Engineer: The target is an SRPBCC family protein from Pseudomonadota, possibly one domain of it: MALFETAARFDAPAPLVWSYVSWDGMPKLVEGGFFTSADFPAGPEIRPGALRRLSTPDGSFTERLEDYRAADFTYRYRMVDTGPFPLTDYEGIVAVTPAGSGCCLKFGHSATLIGLSAAEWETGWLAIEASVFDFIRRQTGG

The starting design is a 63-residue minibinder: MKKKDADKMFIKFSNGTVMIFDKKTGTPSFKPEEELSDEDKEALKESHNSPFDIFKFLWKRKR

The two are predicted to dock like this:
């Protein structure tokens, strides 16, 4: 079982940063080039059991919402279809925490890796999430 | 950097920091663009990697 977490601070307030990473914020990240498409196979309602499908040029994967607490800017999800990824038992968490007039965004990940080293696991997330942080900073002014 | 731009992948961020991913060792590093070697600066100019390219490279080779 592997764990990895990234975090970044923003000058922008928590609700604004949350709007880019919330369960239904996916269209903004598709526009940022991080996915080729995103859709909700079980419909648009945001509640436990909701499905979010994200596509890349090499395949898609499907996530199920497990816990959603919008007032606290946090949710947990699992991958129910891991697509091309060499892992099982994946769980993710997204959390935005107010800090003064700004906030801190955290992405947390856990999974059982299949032939993937811990370093490869961490580097993959780092490449994506550093770029997501940079995108959000560009959109929000800091 | 002809065929050898495949040795490394580069992502340049808006603050001037560059993520350098060495494909042979599977390791990342982060440096200001001005601290790159002349060879890496040339490779960066010819390279237009997305963060997804690095993610895909690392995670797909185990399929």
């Amino acid at each position: 079982m592997a764990l990895f977490e990234t975090a970044a601070r923003f000058d922008a307030p928590a609700p604004l940063v949350w709007s880019y990473v919330s369960w239904d914020g996916m269209p903004k990240l598709v526009e940022g080039g991080f996915f080729t498409s995103a859709d909700f196979p079980a419909g648009p309602e945001i509640r436990p059991g909701a499905l979010r499908r994200l596509s890349t040029p090499d395949g898609s994967f499907t996530e199920r919402l497990e816990d959603y607490r919008a007032a606290d800017f946090t949710y947990r999800y699992r991958m129910v279809d891991t697509g091309p990824f060499p892992l099982t038992d994946y769980e993710g968490i997204v959390a935005v925490t107010p800090a003064g007039s700004g906030c801190c965004l955290k992405f947390g990940h856990s999974a059982t890796l299949i032939g993937l080293s811990a370093a490869e696991w961490e580097t993959g997330w780092l490449a994506i999430e550093a770029s997501v942080f940079d995108f959000i900073r560009r959109q929000t002014g800091g | 950097m002809k065929k050898k731009d495949a040795d490394k992948m580069f992502i340049k961020f808006s603050n001037g920091t560059v993520m350098i991913f060495d494909k042979k060792t599977g390791t990342p590093s982060f440096k200001p663009e001005e601290e790159l070697s002349d060879e890496d600066k040339e490779a960066l100019k010819e390279s237009h990697n997305s963060p997804f390219d690095i993610f895909k490279f690392l995670w797909k080779r185990k399929r």

How does it sit?

Analyst: All structures and binding effects here are inferred by computation, not observed. The binder's strands lie against a target helix, with F13, M19, P28 and F30 among those covering target T123 to D134. Binder S14 hydrogen-bonds to target D134. On the binder's second helix, F52 meets target T56, F55 and W59 both touch target F85, and K56 forms a salt bridge with target D58.

Engineer: What does the first step, N15H/F52R, do?

Analyst: It is predicted to be severely damaging. Binder loop residue N15 only grazes target D134, while F52 rests on target T56 and P57. The variant cannot be placed reliably, so a cost for swapping that ring for a charge is only an inference.

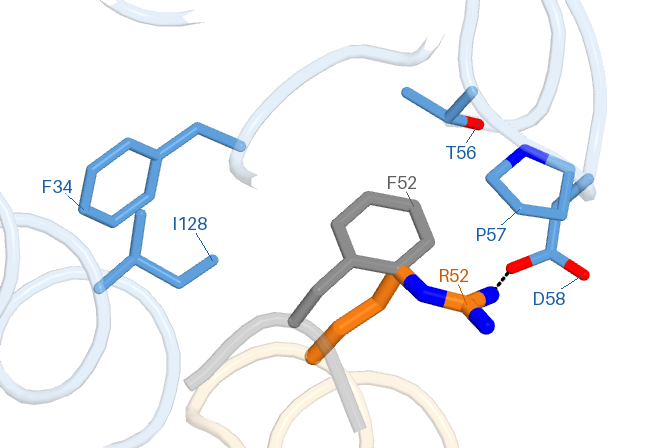
F52R is shown with the old side chain in gray, the new in orange, and target F34, T56, P57, D58 and I128 in blue. Only one of the repeated predictions is pictured each time, with dashes for its possible hydrogen bonds; the text counts only contacts that most of the models share.

Engineer: And A6S/K56L?

Analyst: Predicted affinity decreases. Binder A6, in a loop, has no lasting target contact, whereas leucine cannot reproduce K56's salt bridge to target D58. That may be the cause, though there is no dependable pose to check.

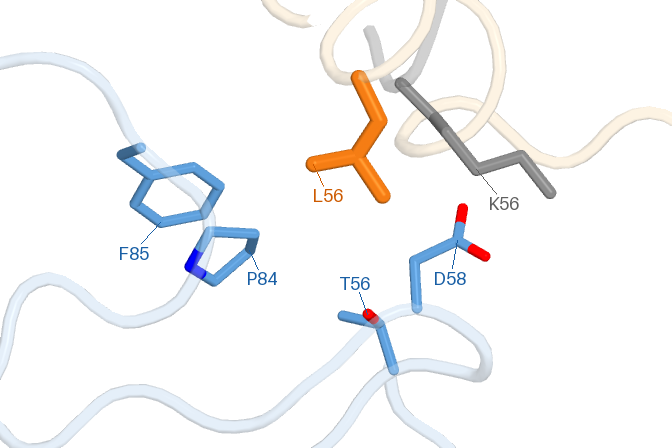
K56L is shown near target T56, D58 and F85.

Engineer: What about M19Q/P28L, on the second and third strands?

Analyst: This pair is expected to help, and the variant becomes the parent sequence for the next step. Binder M19 rests on target A127, while Q19 hydrogen-bonds to its backbone. L28 extends proline's contact with target T123 to L126 and A127, and binder F30 gains target A130. Either mutation could seat the strands better.

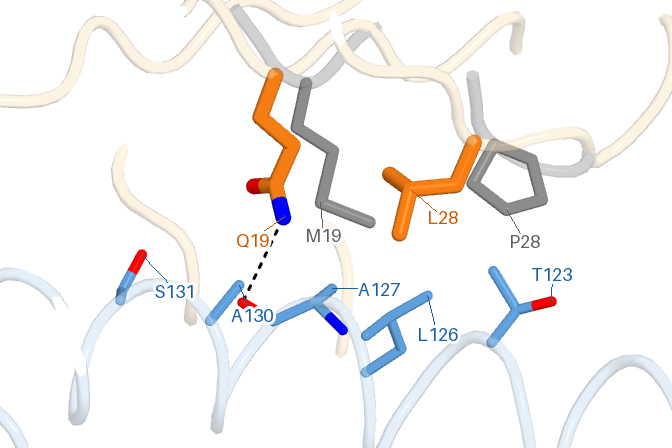
M19Q and P28L appear with target T123, L126 and A127.

Engineer: How does L28A/F52Y fare?

Analyst: It is expected to hurt. Binder A28 gives up most of leucine's packing, and Q19 loses its hydrogen bond. Y52 adds hydrogen bonds to target T56 and D58, but extra polar contacts need not improve a design.

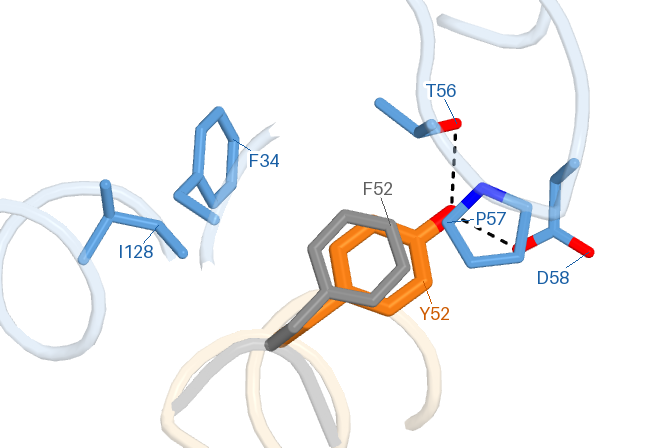
F52Y is drawn beside target T56, P57 and D58.

Engineer: And I54L/K62R?

Analyst: Predicted affinity decreases sharply. Binder helix position 54 touches target A127 either way. In the parent sequence, loop residue K62 forms a salt bridge with target E120, whereas R62 only skims that area. The lost bridge or leucine's different shape could be responsible.

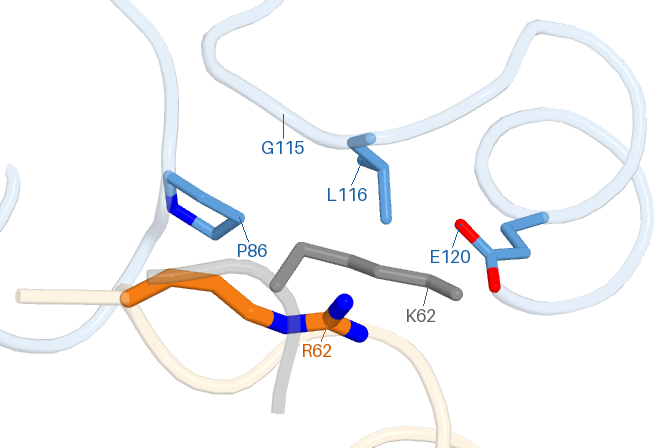
K62R is shown near target P86, G115 and E120, with the old binder laid onto the new pose.

Engineer: What happens with N15D/F55L?

Analyst: It is predicted to be advantageous, and both mutations carry forward. Binder D15 has no steady target contact. L55 keeps target G124 and I128 but leaves F85, while binder F52 gains target F34 and binder W59 loses target L87. A smaller hydrophobic side chain may let the helix settle differently, though its effect is not isolated.

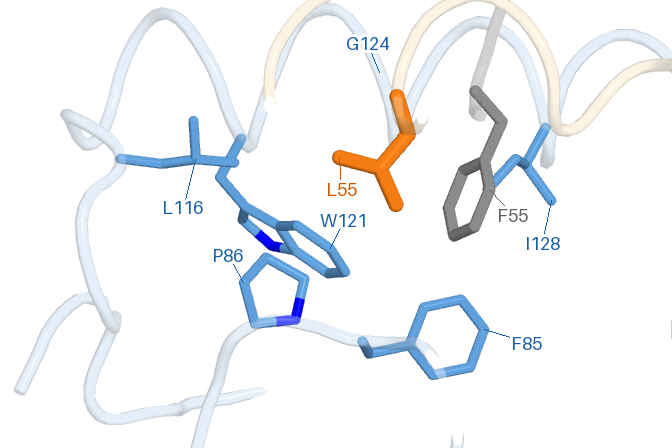
F55L appears among target F85, G124 and I128.

Engineer: What about F52L/L58I, both on that helix?

Analyst: This is expected to reduce affinity greatly. Binder F52 now spans target F34, F35, T56 and I128, of which leucine reaches only I128. Binder I58 retains L58's contacts with target E120 and T123, so lost aromatic packing seems the likelier cause.

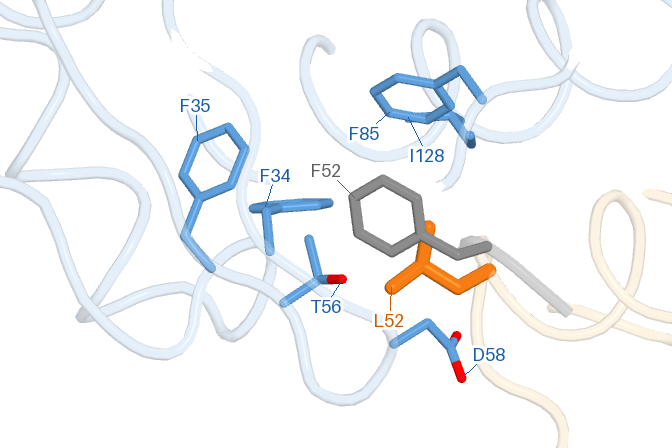
F52L is shown with target F34, F35, T56 and I128.

Engineer: And Q19V/K56R?

Analyst: The pair is predicted to be damaging. Binder R56 preserves the salt bridge with target D58, but V19 loses glutamine's hydrogen bond to target A127, and binder I54 also loses that residue. Valine may be too short to reach.

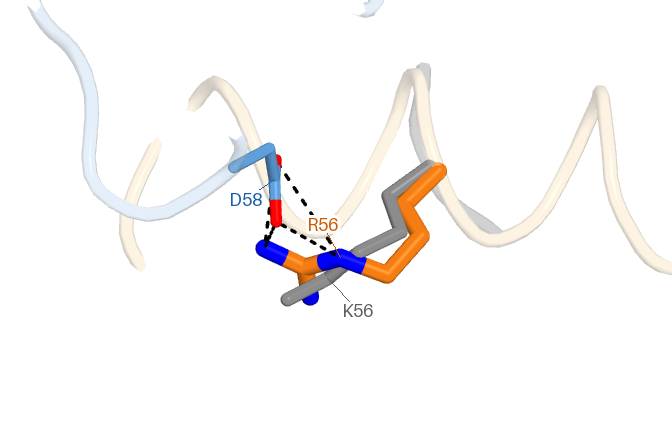
K56R is drawn with target D58.

Engineer: What does I54V/W59A do?

Analyst: Predicted affinity increases, making this the new parent sequence. Binder V54 touches target T123 and G124 as well as A127. W59, by now resting only on target P86 and L116, becomes an alanine that just brushes L116, and binder Q19 loses its hydrogen bond. Less bulk may let the helix sit closer, but neither mutation can be credited alone.

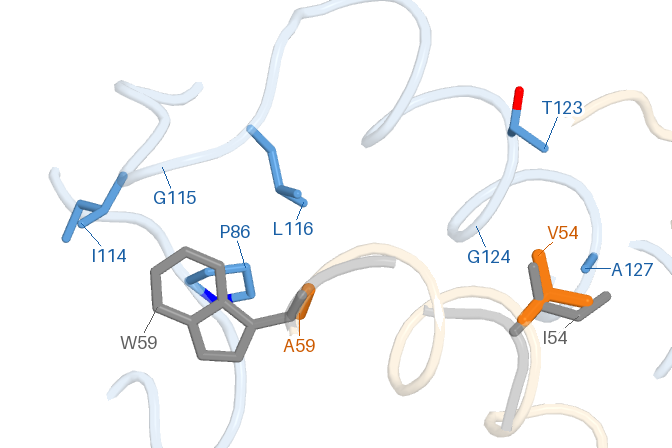
W59A and I54V appear with target P86, L116, T123, G124 and A127.

Engineer: How about F13L/I20V, on the first two strands?

Analyst: It is expected to reduce affinity. Binder F13 covers target A130, S131 and D134, while leucine keeps only D134. Binder position 20 stays out of steady contact. Q19 gains hydrogen bonds to target A127 and S131, apparently without making up for the ring.

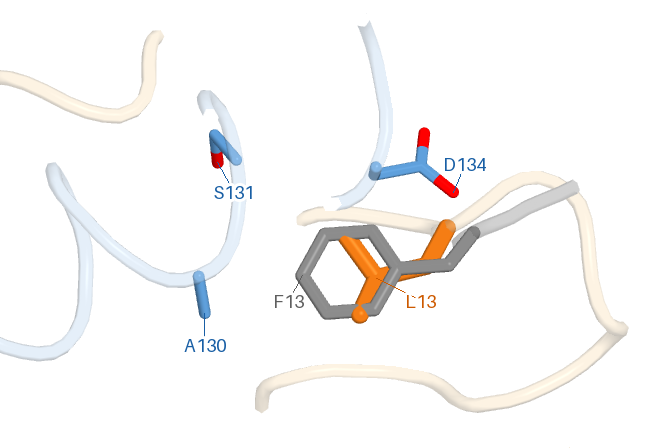
F13L is shown against target A130, S131 and D134.

Engineer: And F13S/L58Y?

Analyst: That is expected to hurt badly. Binder S13 likewise keeps only target D134, and Y58 holds target E120 but loses T123. Binder D15 also comes near target D134, so repulsion may compound the lost packing.

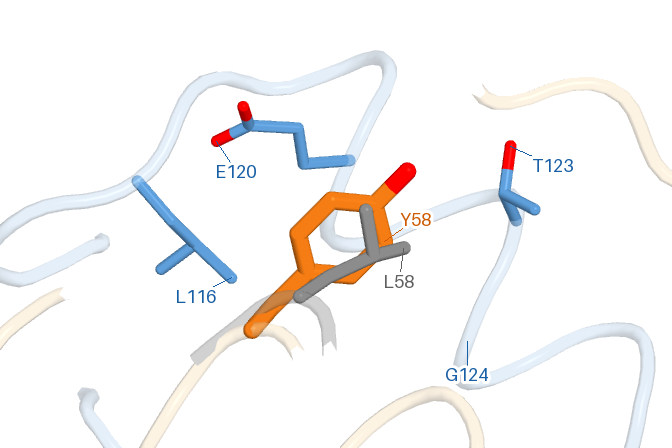
L58Y is drawn near target E120 and T123.

Engineer: What about F13T/L28K?

Analyst: Predicted affinity decreases steeply, and no trustworthy pose emerges. Threonine replaces the binder's ring, while lysine puts a charge where L28 meets target L126 and A127. Both plausibly remove hydrophobic cover from the target helix.

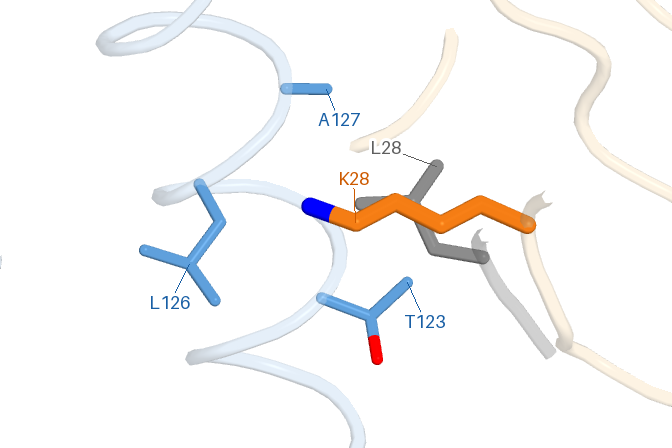
L28K appears beside target T123, L126 and A127.

Engineer: How does F21R/L58E do?

Analyst: It is predicted to be highly damaging. Binder F21 and L58 both lean on target T123, and L58 also meets target E120. The new contacts are uncertain, but burying charges is costly, and glutamate could repel target E120.

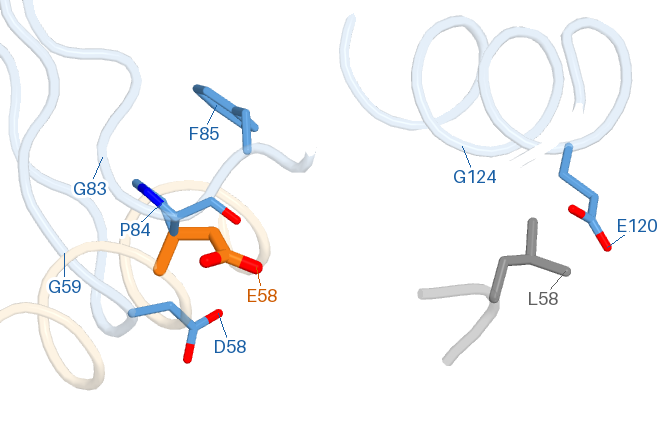
L58E is shown with target F85, E120 and G124, the variant laid onto the earlier design's pose.

Engineer: And F52I/L58M?

Analyst: A large decrease in affinity is predicted. Binder F52 contacts target F34, T56 and I128, whereas isoleucine scarcely reaches I128. Binder M58 loses target T123. Both replacements are hydrophobic, which suggests that shape matters too.

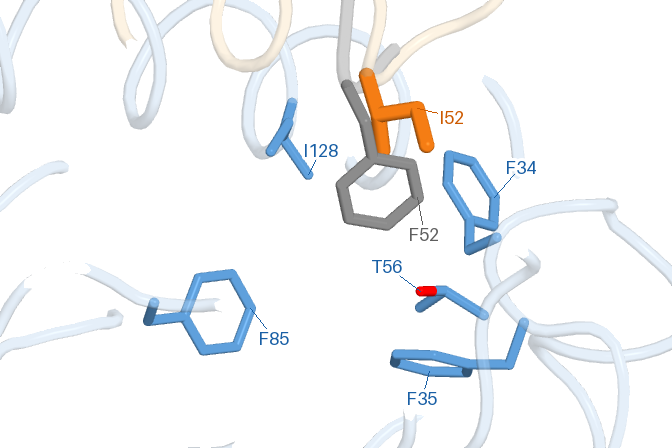
F52I is drawn among target F34, T56 and I128.

Engineer: What about the loop mutations S14Y/P51L?

Analyst: They are expected to hurt substantially. Binder Y14 keeps the backbone hydrogen bond to target D134 but loses serine's side-chain bond. L51 stays on target F34 and trades S131 for I128. Losing either the bond or proline's rigidity could matter.

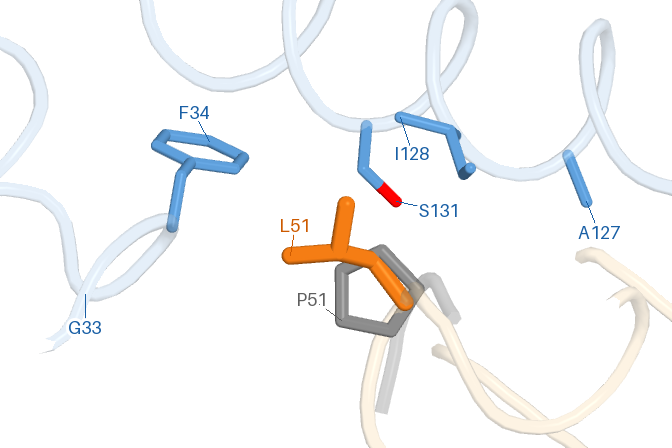
P51L appears with target F34, I128 and S131.

Engineer: And F21W/L55V?

Analyst: This step is expected to reduce affinity markedly. In the parent sequence, binder L55 nestles among target F85, W121, G124 and I128. Valine may underfill that space, and tryptophan may crowd target T123, but without a reliable pose the contacts cannot settle it.

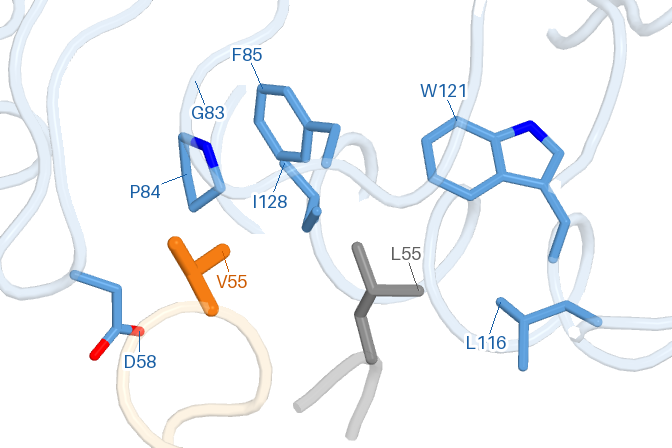
L55V is shown with target F85, W121 and I128, the variant laid onto the earlier design's pose.

Engineer: Which design comes out best overall?

Analyst: The one carrying N15D/M19Q/P28L/I54V/F55L/W59A, predicted to be far better than the start, with a confidently modelled interface: MKKKDADKMFIKFSDGTVQIFDKKTGTLSFKPEEELSDEDKEALKESHNSPFDVLKFLAKRKR

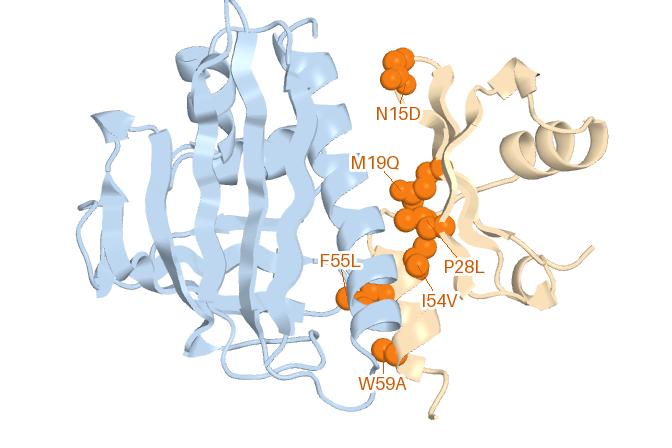
The final complex shows the target in pale blue and the binder in pale orange, with side chains that differ from the start as orange spheres.

Engineer: So what does this target want from a binder?

Analyst: Because the mutations come in pairs, individual preferences are inferences. The predictions favor phenylalanine at binder 13, over target A130 to D134, and at binder 52, against target F34, T56 and I128. They favor binder F21, L28 and L58 along the target helix, and modest bulk on the binder's helix, with V54, L55 and A59 following loop residue P51.

For polar contacts, they favor binder S14 bonding to target D134, a positive charge at binder 56 facing target D58, and binder Q19 reaching target A127. They argue against shrinking the rings at binder 13 and 52, putting charges at binder 21, 28, 52 or 58, and treating hydrophobic side chains as interchangeable.